Target, a nuclear transport factor 2 family protein from an Actinomycetes bacterium: MRDNSSMLSDRFRTAVENGRIGQAGELFREDATFRSPVLFKPYQGREQVLKVLRAAERVLGLAGSFRYVHQLEDPVDRVAMLEFVTEVDGKQVEGIDKVTFDDEGRIRELKVMLRPASALQAVGARMAEEFPLVGLGLPN

Starting design, a 78-residue minibinder: GPMTEEERQAEIANLKRRERNVAGWKKAAEAKLAELKRKYAAKHPKVDKPDVADGATFVLLYAIYLQILADMRKKLEQ

Predicted structure:
């Protein structure tokens, strides 16, 4: 039984804030999925998820402003919501990382939501430029 | 800090290179979208409406980014 004062999402948060989430495969299930803020279909599998995250580190980390401002976790359903703010190409970005864990504390799904429309456009465009460079296209 | 003329010309060349790359990727995305639309219309079992929508999203994002890159380059050329 986990200590109620510690959150499953703390290791995820630390890895993101330290720019290491794209190398933190041990946090993810082999069959983990990523749901982007702009596409219907998920990227399937840990390898695909890590490629997306390495692209996101470049896009969101290049802005230099990324920080988490709230972190909430439901220990019963094993779901965390981490709110972030950043700036991309001069546009203000607000987003939510919704992280779902299995009963062993590994990430099963990462879903990202963004606002406003200008943020979605700026981040989406930069991610689309990065995807070929990390070997990604449309989700399978 | 202030950009030297050499740095400005290097960035213009970089933006031109990125424009060419994104234009190529947009063309490929357009071909993929056409393929998805054809398969969806033919009731292909592995292609649904969300697949077509995602294909369209990629084309849109590349189109938007081409305009952004061009605007950035023109600003430097002025």
């Amino acid at each position: 039984m986990r200590d109620n004062s510690s959150m499953l999402s703390d290791r995820f948060r630390t890895a993101v804030e330290n720019g290491r989430i794209g190398q933190a495969g041990e946090l993810f299930r082999e069959d983990a999925t990523f749901r982007s803020p702009v596409l219907f279909k998920p990227y399937q599998g840990r390898e695909q998820v890590l490629k997306v995250l390495r692209a996101a580190e470049r896009v969101l980390g290049l802005a230099g402003s990324f920080r988490y401002v709230h972190q909430l976790e439901d220990p019963v359903d094993r779901v965390a919501m981490l709110e972030f703010v950043t700036e991309v190409d001069g546009k203000q970005v607000e987003g939510i990382d919704k992280v779902t864990f299995d009963d062993e504390g590994r990430i099963r799904e990462l879903k990202v939501m963004l606002r406003p429309a200008s943020a979605l456009q700026a981040v989406g465009a930069r991610m689309a430029e990065e995807f070929p460079l990390v070997g990604l296209g449309l989700p399978n | 800090g202030p950009m030297t003329e050499e740095e400005r010309q290097a960035e213009i060349a970089n933006l031109k290179r990125r424009e060419r790359n994104v234009a190529g990727w947009k063309k490929a995305a357009e071909a993929k979208l056409a393929e998805l639309k054809r398969k969806y219309a033919a009731k292909h079992p592995k292609v649904d409406k969300p697949d077509v929508a995602d294909g369209a999203t990629f084309v849109l994002l590349y189109a938007i980014y081409l305009q952004i890159l061009a605007d950035m380059r023109k600003k430097l050329e002025q």

The site spans a target loop, V38 to K41, and a helical stretch, Q121 to L133, with G137 and L138 alongside. It mixes hydrophobic surface with the charges of K41, R126 and E129.

The binder's second helix supplies most of the starting interface. Its P50, D51, A53, D54, T57 and F58 meet the target loop, while L61, Y62, I64 and Y65 meet the helical stretch. Binder R18 and W25 reach in from the first helix, and D48 from the connecting loop.

Each round mutates the baseline, the best design so far. All structures and binding effects here come from computation, not measurement.

## Round 1: Y62H

The Y62H variant is predicted to engage the target far less strongly than the baseline. Tyrosine lies against target A128 and hydrogen-bonds to its backbone. With histidine the binder has no reliable placement, perhaps because the shorter ring cannot reproduce that fit.

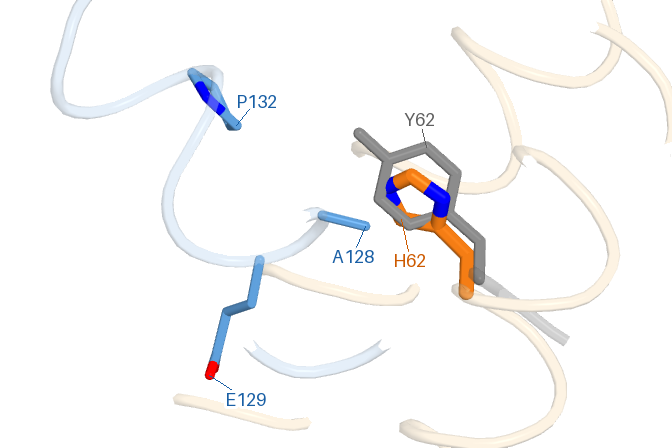
Y62H, with the old side chain in gray, the new one in orange and target A128, E129 and P132 in blue. Only one of the repeated predictions is pictured each time, with dashes for its possible hydrogen bonds; the text counts only contacts that most of the models share.

## Round 2: Y62W

In the modelled complex, Y62W binds less favorably than the baseline. Tryptophan spreads over target A128, E129 and P132 but loses the backbone hydrogen bond, suggesting that extra surface does not repay that bond.

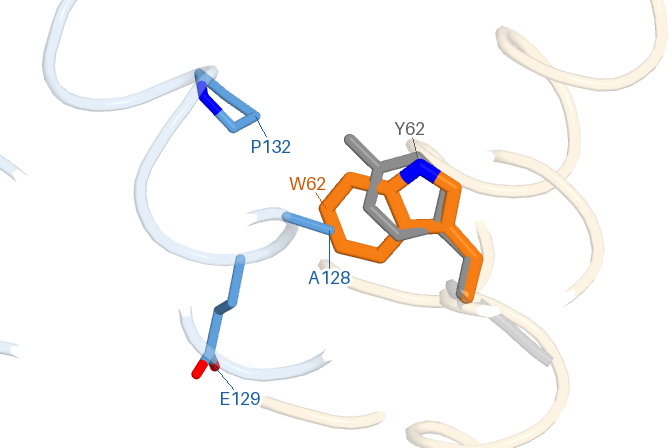
Y62W beside target A128, E129 and P132.

## Round 3: K32L, D54N, L61F

With K32L, D54N and L61F, the predicted hold is much looser. In the baseline, K32 grazes target L138, D54 hydrogen-bonds to the backbone of target F40 and K41, and L61 covers target G124, A125 and A128. The variant's position is uncertain, and no single mutation can be blamed.

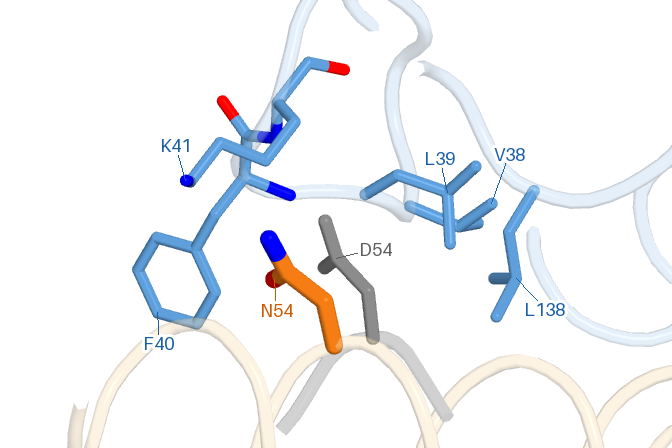
D54N, overlaid on the baseline pose, near target L39, F40 and K41.

## Round 4: R18N, D48L, D54A

The R18N, D48L, D54A variant is judged far worse than the baseline in predicted binding. It removes the charges that pair R18 with target E129 and D48 with target K41, along with D54's hydrogen-bonding group. No dependable pose emerges, and any of these losses could contribute.

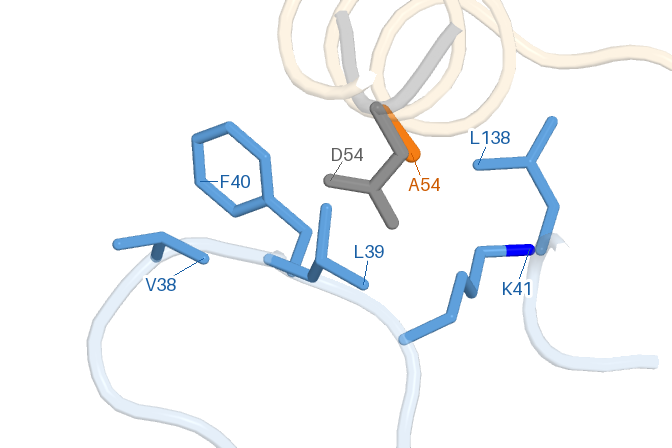
D54A, overlaid on the baseline pose, near target L39, F40 and K41.

## Round 5: Y65E

Y65E is predicted to engage the target far more strongly, and it becomes the baseline. Tyrosine lies across target A125, R126 and E129, hydrogen-bonding to R126 and E129. Glutamate still touches A125 and E129, but loses those bonds and sits near the like charges of target D89 and E129.

These local contacts do not explain the gain. Elsewhere, binder K32 settles against target L138 and binder I64 against target A125, so removing the bulky ring may let both helices seat better.

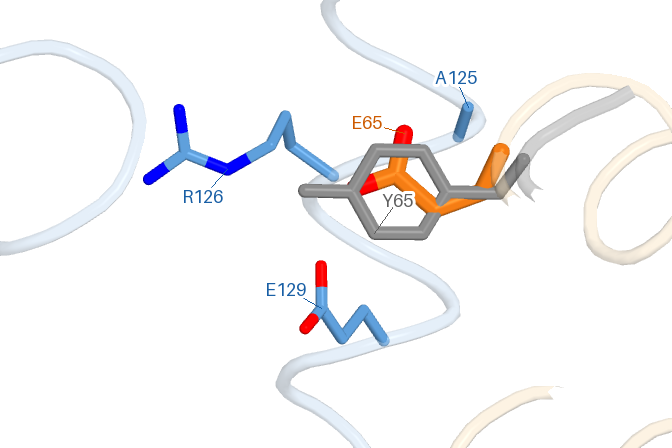
Y65E beside target A125, R126 and E129.

## Round 6: K32E

In the modelled complex, K32E binds far less favorably than the baseline. Either side chain at this first-helix position touches target L138, but the salt bridge between binder D48 and target K41 disappears. The charge reversal may therefore act indirectly, by disturbing the binder's connecting loop.

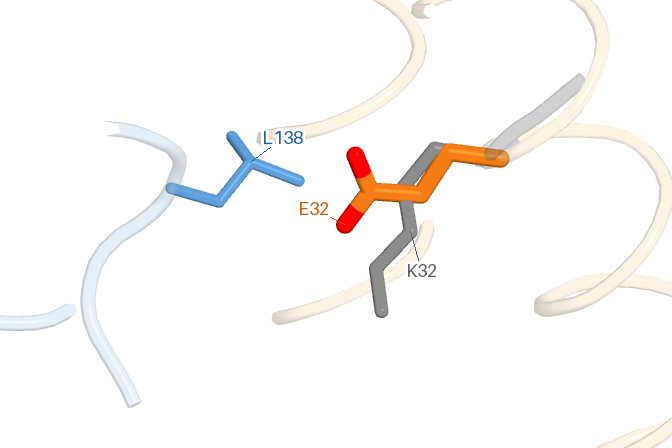
K32E beside target L138.

## Round 7: K43G, P50Y, E65Y

Combining K43G, P50Y and E65Y makes the predicted hold much looser. Binder position 43 has no lasting target contact either way, and position 50 stays against target F40. Restored Y65 hydrogen-bonds to target R126, while the K32 and I64 contacts gained in round 5 vanish. That fits a cost from tyrosine, although the other mutations may add to it.

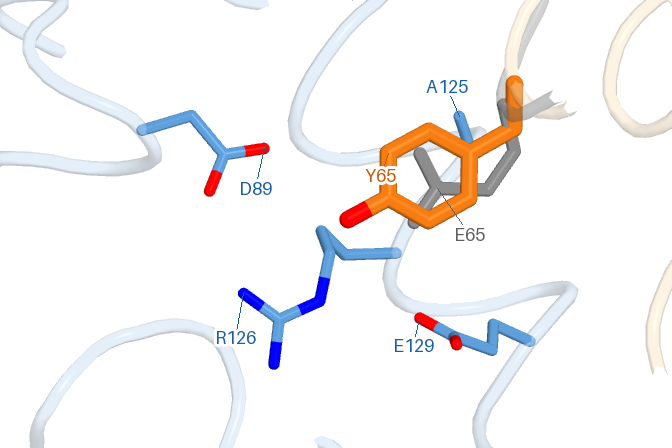
E65Y among target D89, A125, R126 and E129.

## Round 8: D54W

Computed binding for D54W is far worse than for the baseline. Aspartate tucks against target L39 and F40, where its carboxylate suits the loop's backbone NH groups. Tryptophan is bulky and cannot accept those hydrogen bonds, which may be why the binder finds no clear pose.

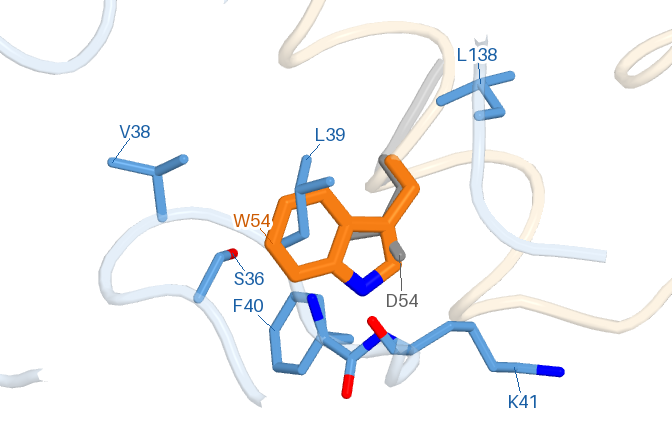
D54W, overlaid on the baseline pose, near target L39, F40 and K41.

## Round 9: K32G, L61E, Y62F

The K32G, L61E, Y62F variant is expected to engage the target far less strongly, and its placement is unresolved. It removes the side chain touching target L138, puts a charge where leucine covers target G124, A125 and A128, and deletes the hydroxyl that bonds to A128. Each is a plausible cost.

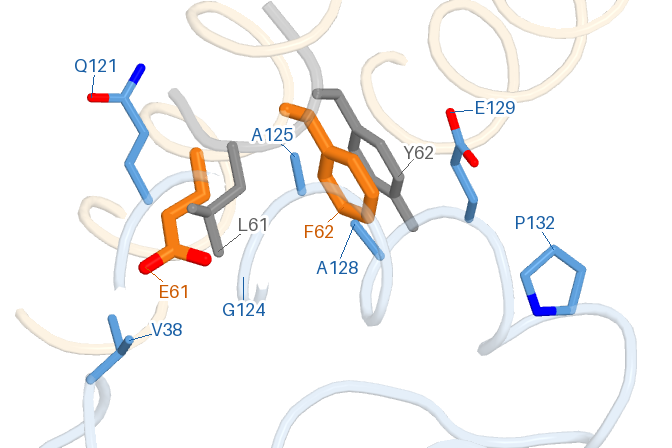
L61E and Y62F near target G124, A125 and A128.

## Round 10: V22N, W25Y, P50D

In the modelled complex, V22N, W25Y and P50D together bind more favorably, and all three join Y65E in the baseline. Asparagine keeps valine's contact with target E129 and adds a hydrogen bond, a natural pairing of amide and carboxylate. Y25 touches only target P132, whereas tryptophan also reaches E129 and L133. D50, like proline, rests on target F40. The new bond is a possible source of the gain, but no variant isolates it.

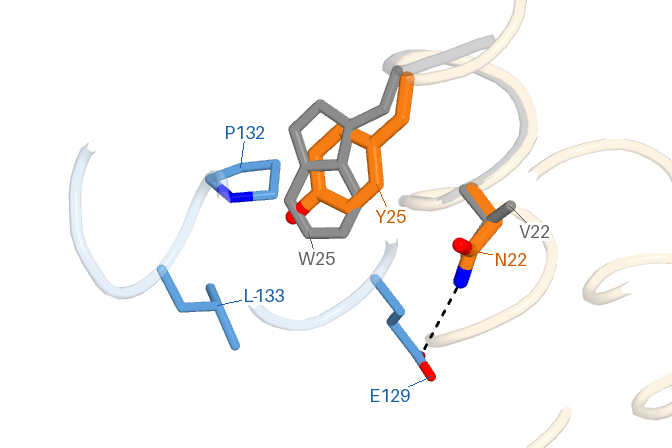
W25Y and V22N beside target E129, P132 and L133.

## Round 11: D51P, E65Y, I68V

With D51P, E65Y and I68V, the predicted hold is much looser, and no trustworthy pose remains. Proline removes D51's salt bridge to target K41 and may strain the second helix. Valine shortens the side chain touching target A122, and position 65 regains the tyrosine already disfavored there.

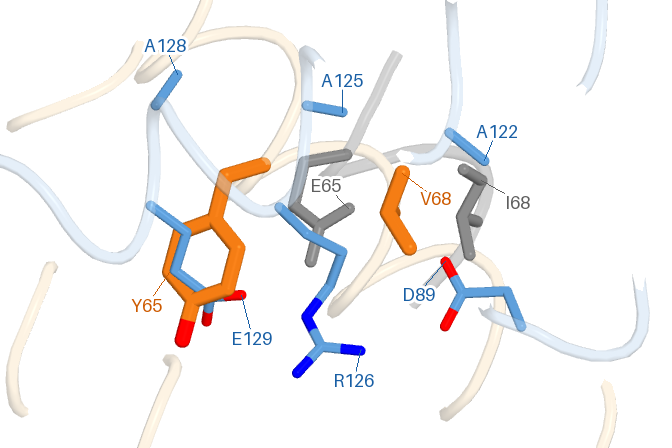
E65Y and I68V, overlaid on the baseline pose, near target A122, A125, R126 and E129.

## Round 12: D54Q, F58Y, Y62N

The D54Q, F58Y, Y62N variant is judged far worse in predicted binding. Glutamine lengthens the side chain bonded to the target loop, and asparagine shortens the one bonded to target A128. Tyrosine adds a hydroxyl where F58 nestles among target L39, F131, G137 and L138. The variant cannot be placed reliably, and the effects are inseparable.

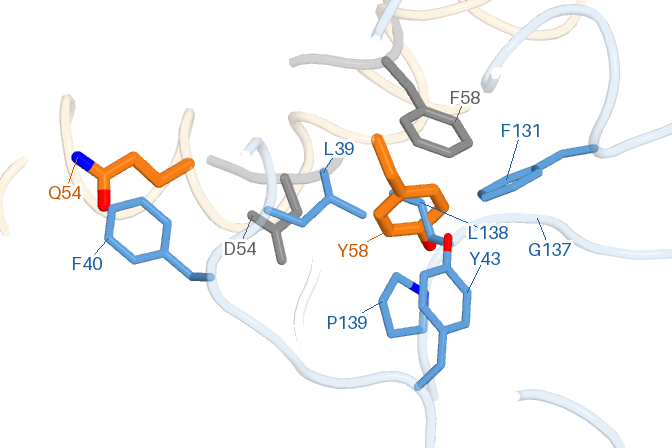
D54Q and F58Y, overlaid on the baseline pose, near target L39, F40, F131 and L138.

## Round 13: R18M, D50S, L69V

The R18M, D50S, L69V variant is predicted to engage the target far less strongly. Methionine only brushes target E129, where arginine forms a salt bridge. S50 keeps the contact with target F40, and V69 loses leucine's marginal touch on E129. The lost bridge is the likeliest cause, though this round does not isolate it.

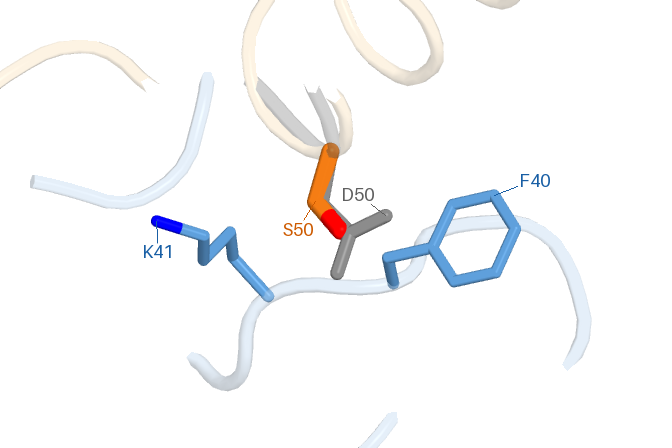
D50S beside target F40 and K41.

## Round 14: D54N, F58Y, E65Q

In the modelled complex, the D54N, F58Y, E65Q variant binds less favorably. N54 preserves the backbone bonds to target F40 and K41. Y58 trades target G137 for P139 and hydrogen-bonds to target Y43. Q65 sheds the like-charge pairings and bonds to target E129, while binder D50 gains contact with target K41.

The contacts look richer, so they do not account for the loss. An added hydrogen bond need not repay the cost of taking polar groups out of water.

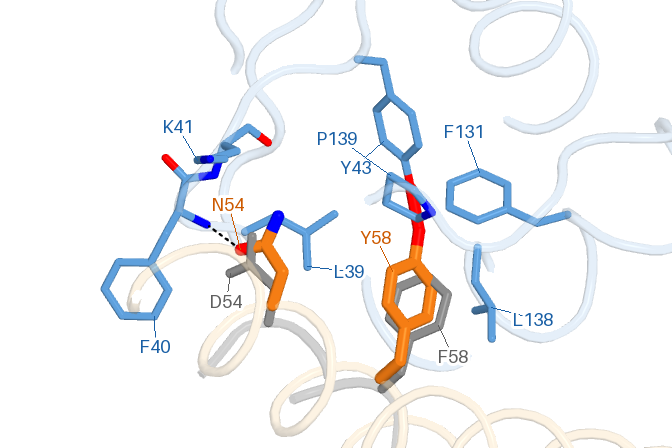
F58Y and D54N among target L39, F40, K41, Y43 and F131.

## Round 15: N22H, Y25F, D54V

N22H, Y25F and D54V leave the predicted hold much looser and the pose uncertain. They replace the amide bonded to target E129, strip the hydroxyl from the ring on target P132, and put a nonpolar group at the target loop's backbone. The last resembles earlier losses at binder position 54, but may not act alone.

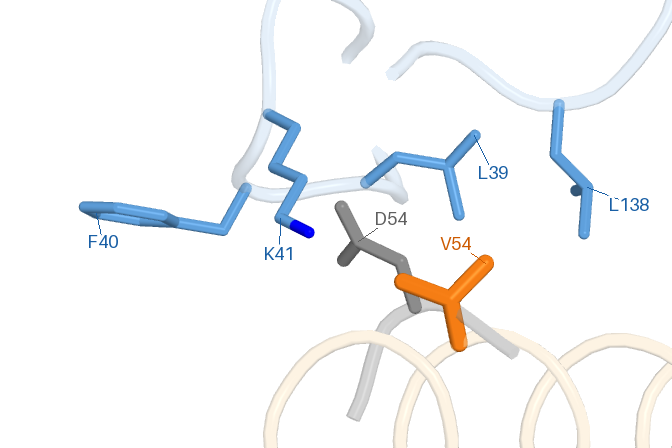
D54V beside target L39, F40, K41 and L138.

## Round 16: I12L, Y25W, D50Y

Computed binding for I12L, Y25W and D50Y together is about equivalent to the baseline, which stays unchanged. Binder position 12 makes no steady target contact, W25 regains target E129 and L133 alongside P132, and Y50 stays on target F40. These positions appear tolerant, unless opposing effects cancel.

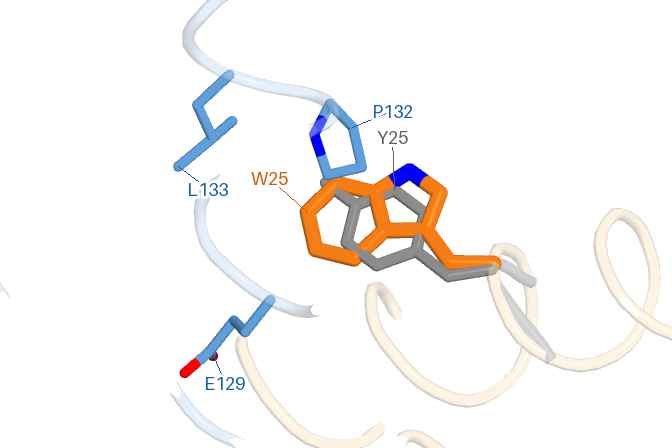
Y25W beside target E129, P132 and L133.

## Round 17: T57F

T57F is predicted to engage the target less strongly than the baseline. Threonine touches target L39, whereas phenylalanine meets V38 instead, and binder K32 loses its contact with target L138. The larger ring may nudge the helices out of their seating.

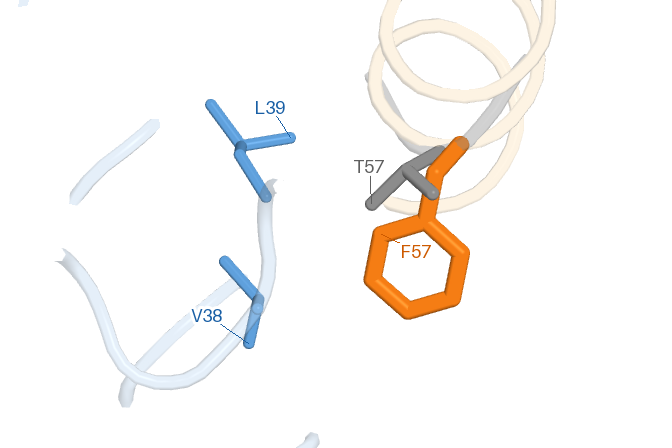
T57F beside target V38 and L39.

## Round 18: R18Q

In the modelled complex, R18Q binds far less favorably. Arginine forms a salt bridge with target E129 despite the nearby positive charge of target R126, while glutamine hardly reaches either. Binder E65 now pairs with R126 and is no longer close to target D89, yet this does not compensate. The single mutation suggests that arginine's reach and charge matter, consistent with rounds 4 and 13.

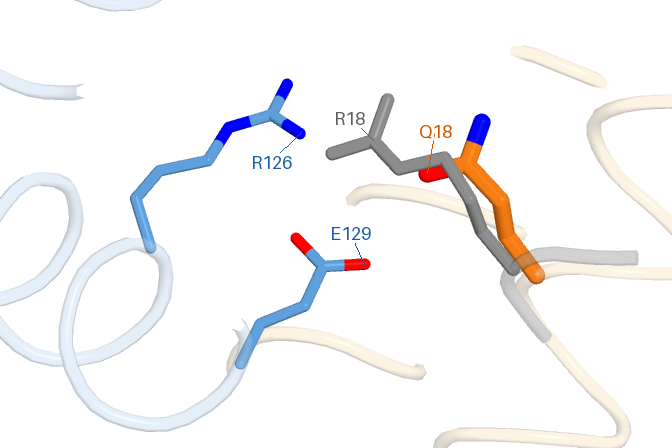
R18Q beside target R126 and E129.

## Round 19: N22W, Y25F, D54F

With N22W, Y25F and D54F, the predicted hold is much looser. Large rings replace the small polar groups bonded to target E129 and to the backbone of target F40 and K41, and the ring on target P132 loses its hydroxyl. Crowding and lost bonds are plausible causes, but there is no dependable pose to inspect.

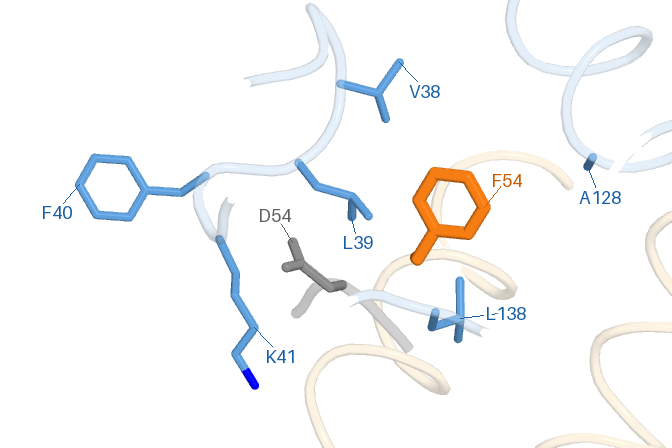
D54F, overlaid on the baseline pose, near target L39, F40 and K41.

## The final design and what the target wants

The best design is the round 10 baseline, carrying V22N, W25Y, P50D and Y65E: GPMTEEERQAEIANLKRRERNNAGYKKAAEAKLAELKRKYAAKHPKVDKDDVADGATFVLLYAIELQILADMRKKLEQ

It is predicted to bind far better than the start, and its interface is modelled with confidence.

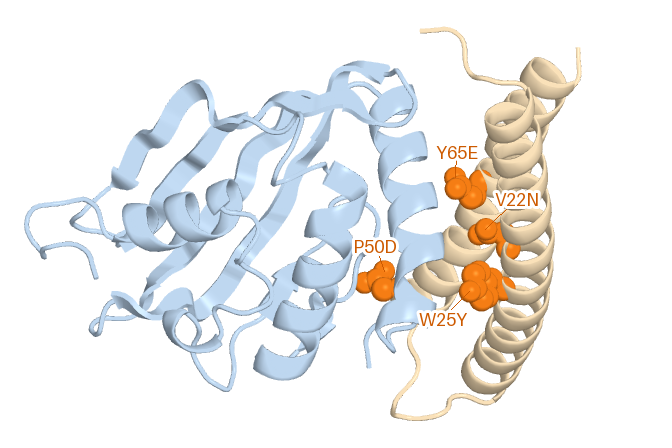
The final complex, with the target in pale blue, the binder in pale orange and side chains that differ from the start as orange spheres.

At the target loop, the predictions favor aspartate at binder position 54, hydrogen-bonded to the backbone of target F40 and K41. Every variant replacing it fares worse, although only tryptophan is tested alone and asparagine can keep the bonds. Binder D48 and D51 add salt bridges to target K41, and the compact T57 is preferred to phenylalanine.

Along the target's helical stretch, they favor the long, positive R18 reaching target E129, and tyrosine over histidine or tryptophan at binder position 62, bonded to target A128. Glutamate is strongly preferred to tyrosine at binder position 65, possibly for its smaller bulk. Binder N22 adds a bond to E129, though its benefit is seen only in combination.

Binder F58, L61, I64 and I68 supply hydrophobic contact, but none is tested alone. Binder position 25 appears to accept tyrosine or tryptophan, and position 50 looks permissive. The predictions argue against neutralizing R18, reversing the charge of K32, or placing bulky rings at binder positions 54, 57 and 65, even when the replacement offers new contacts.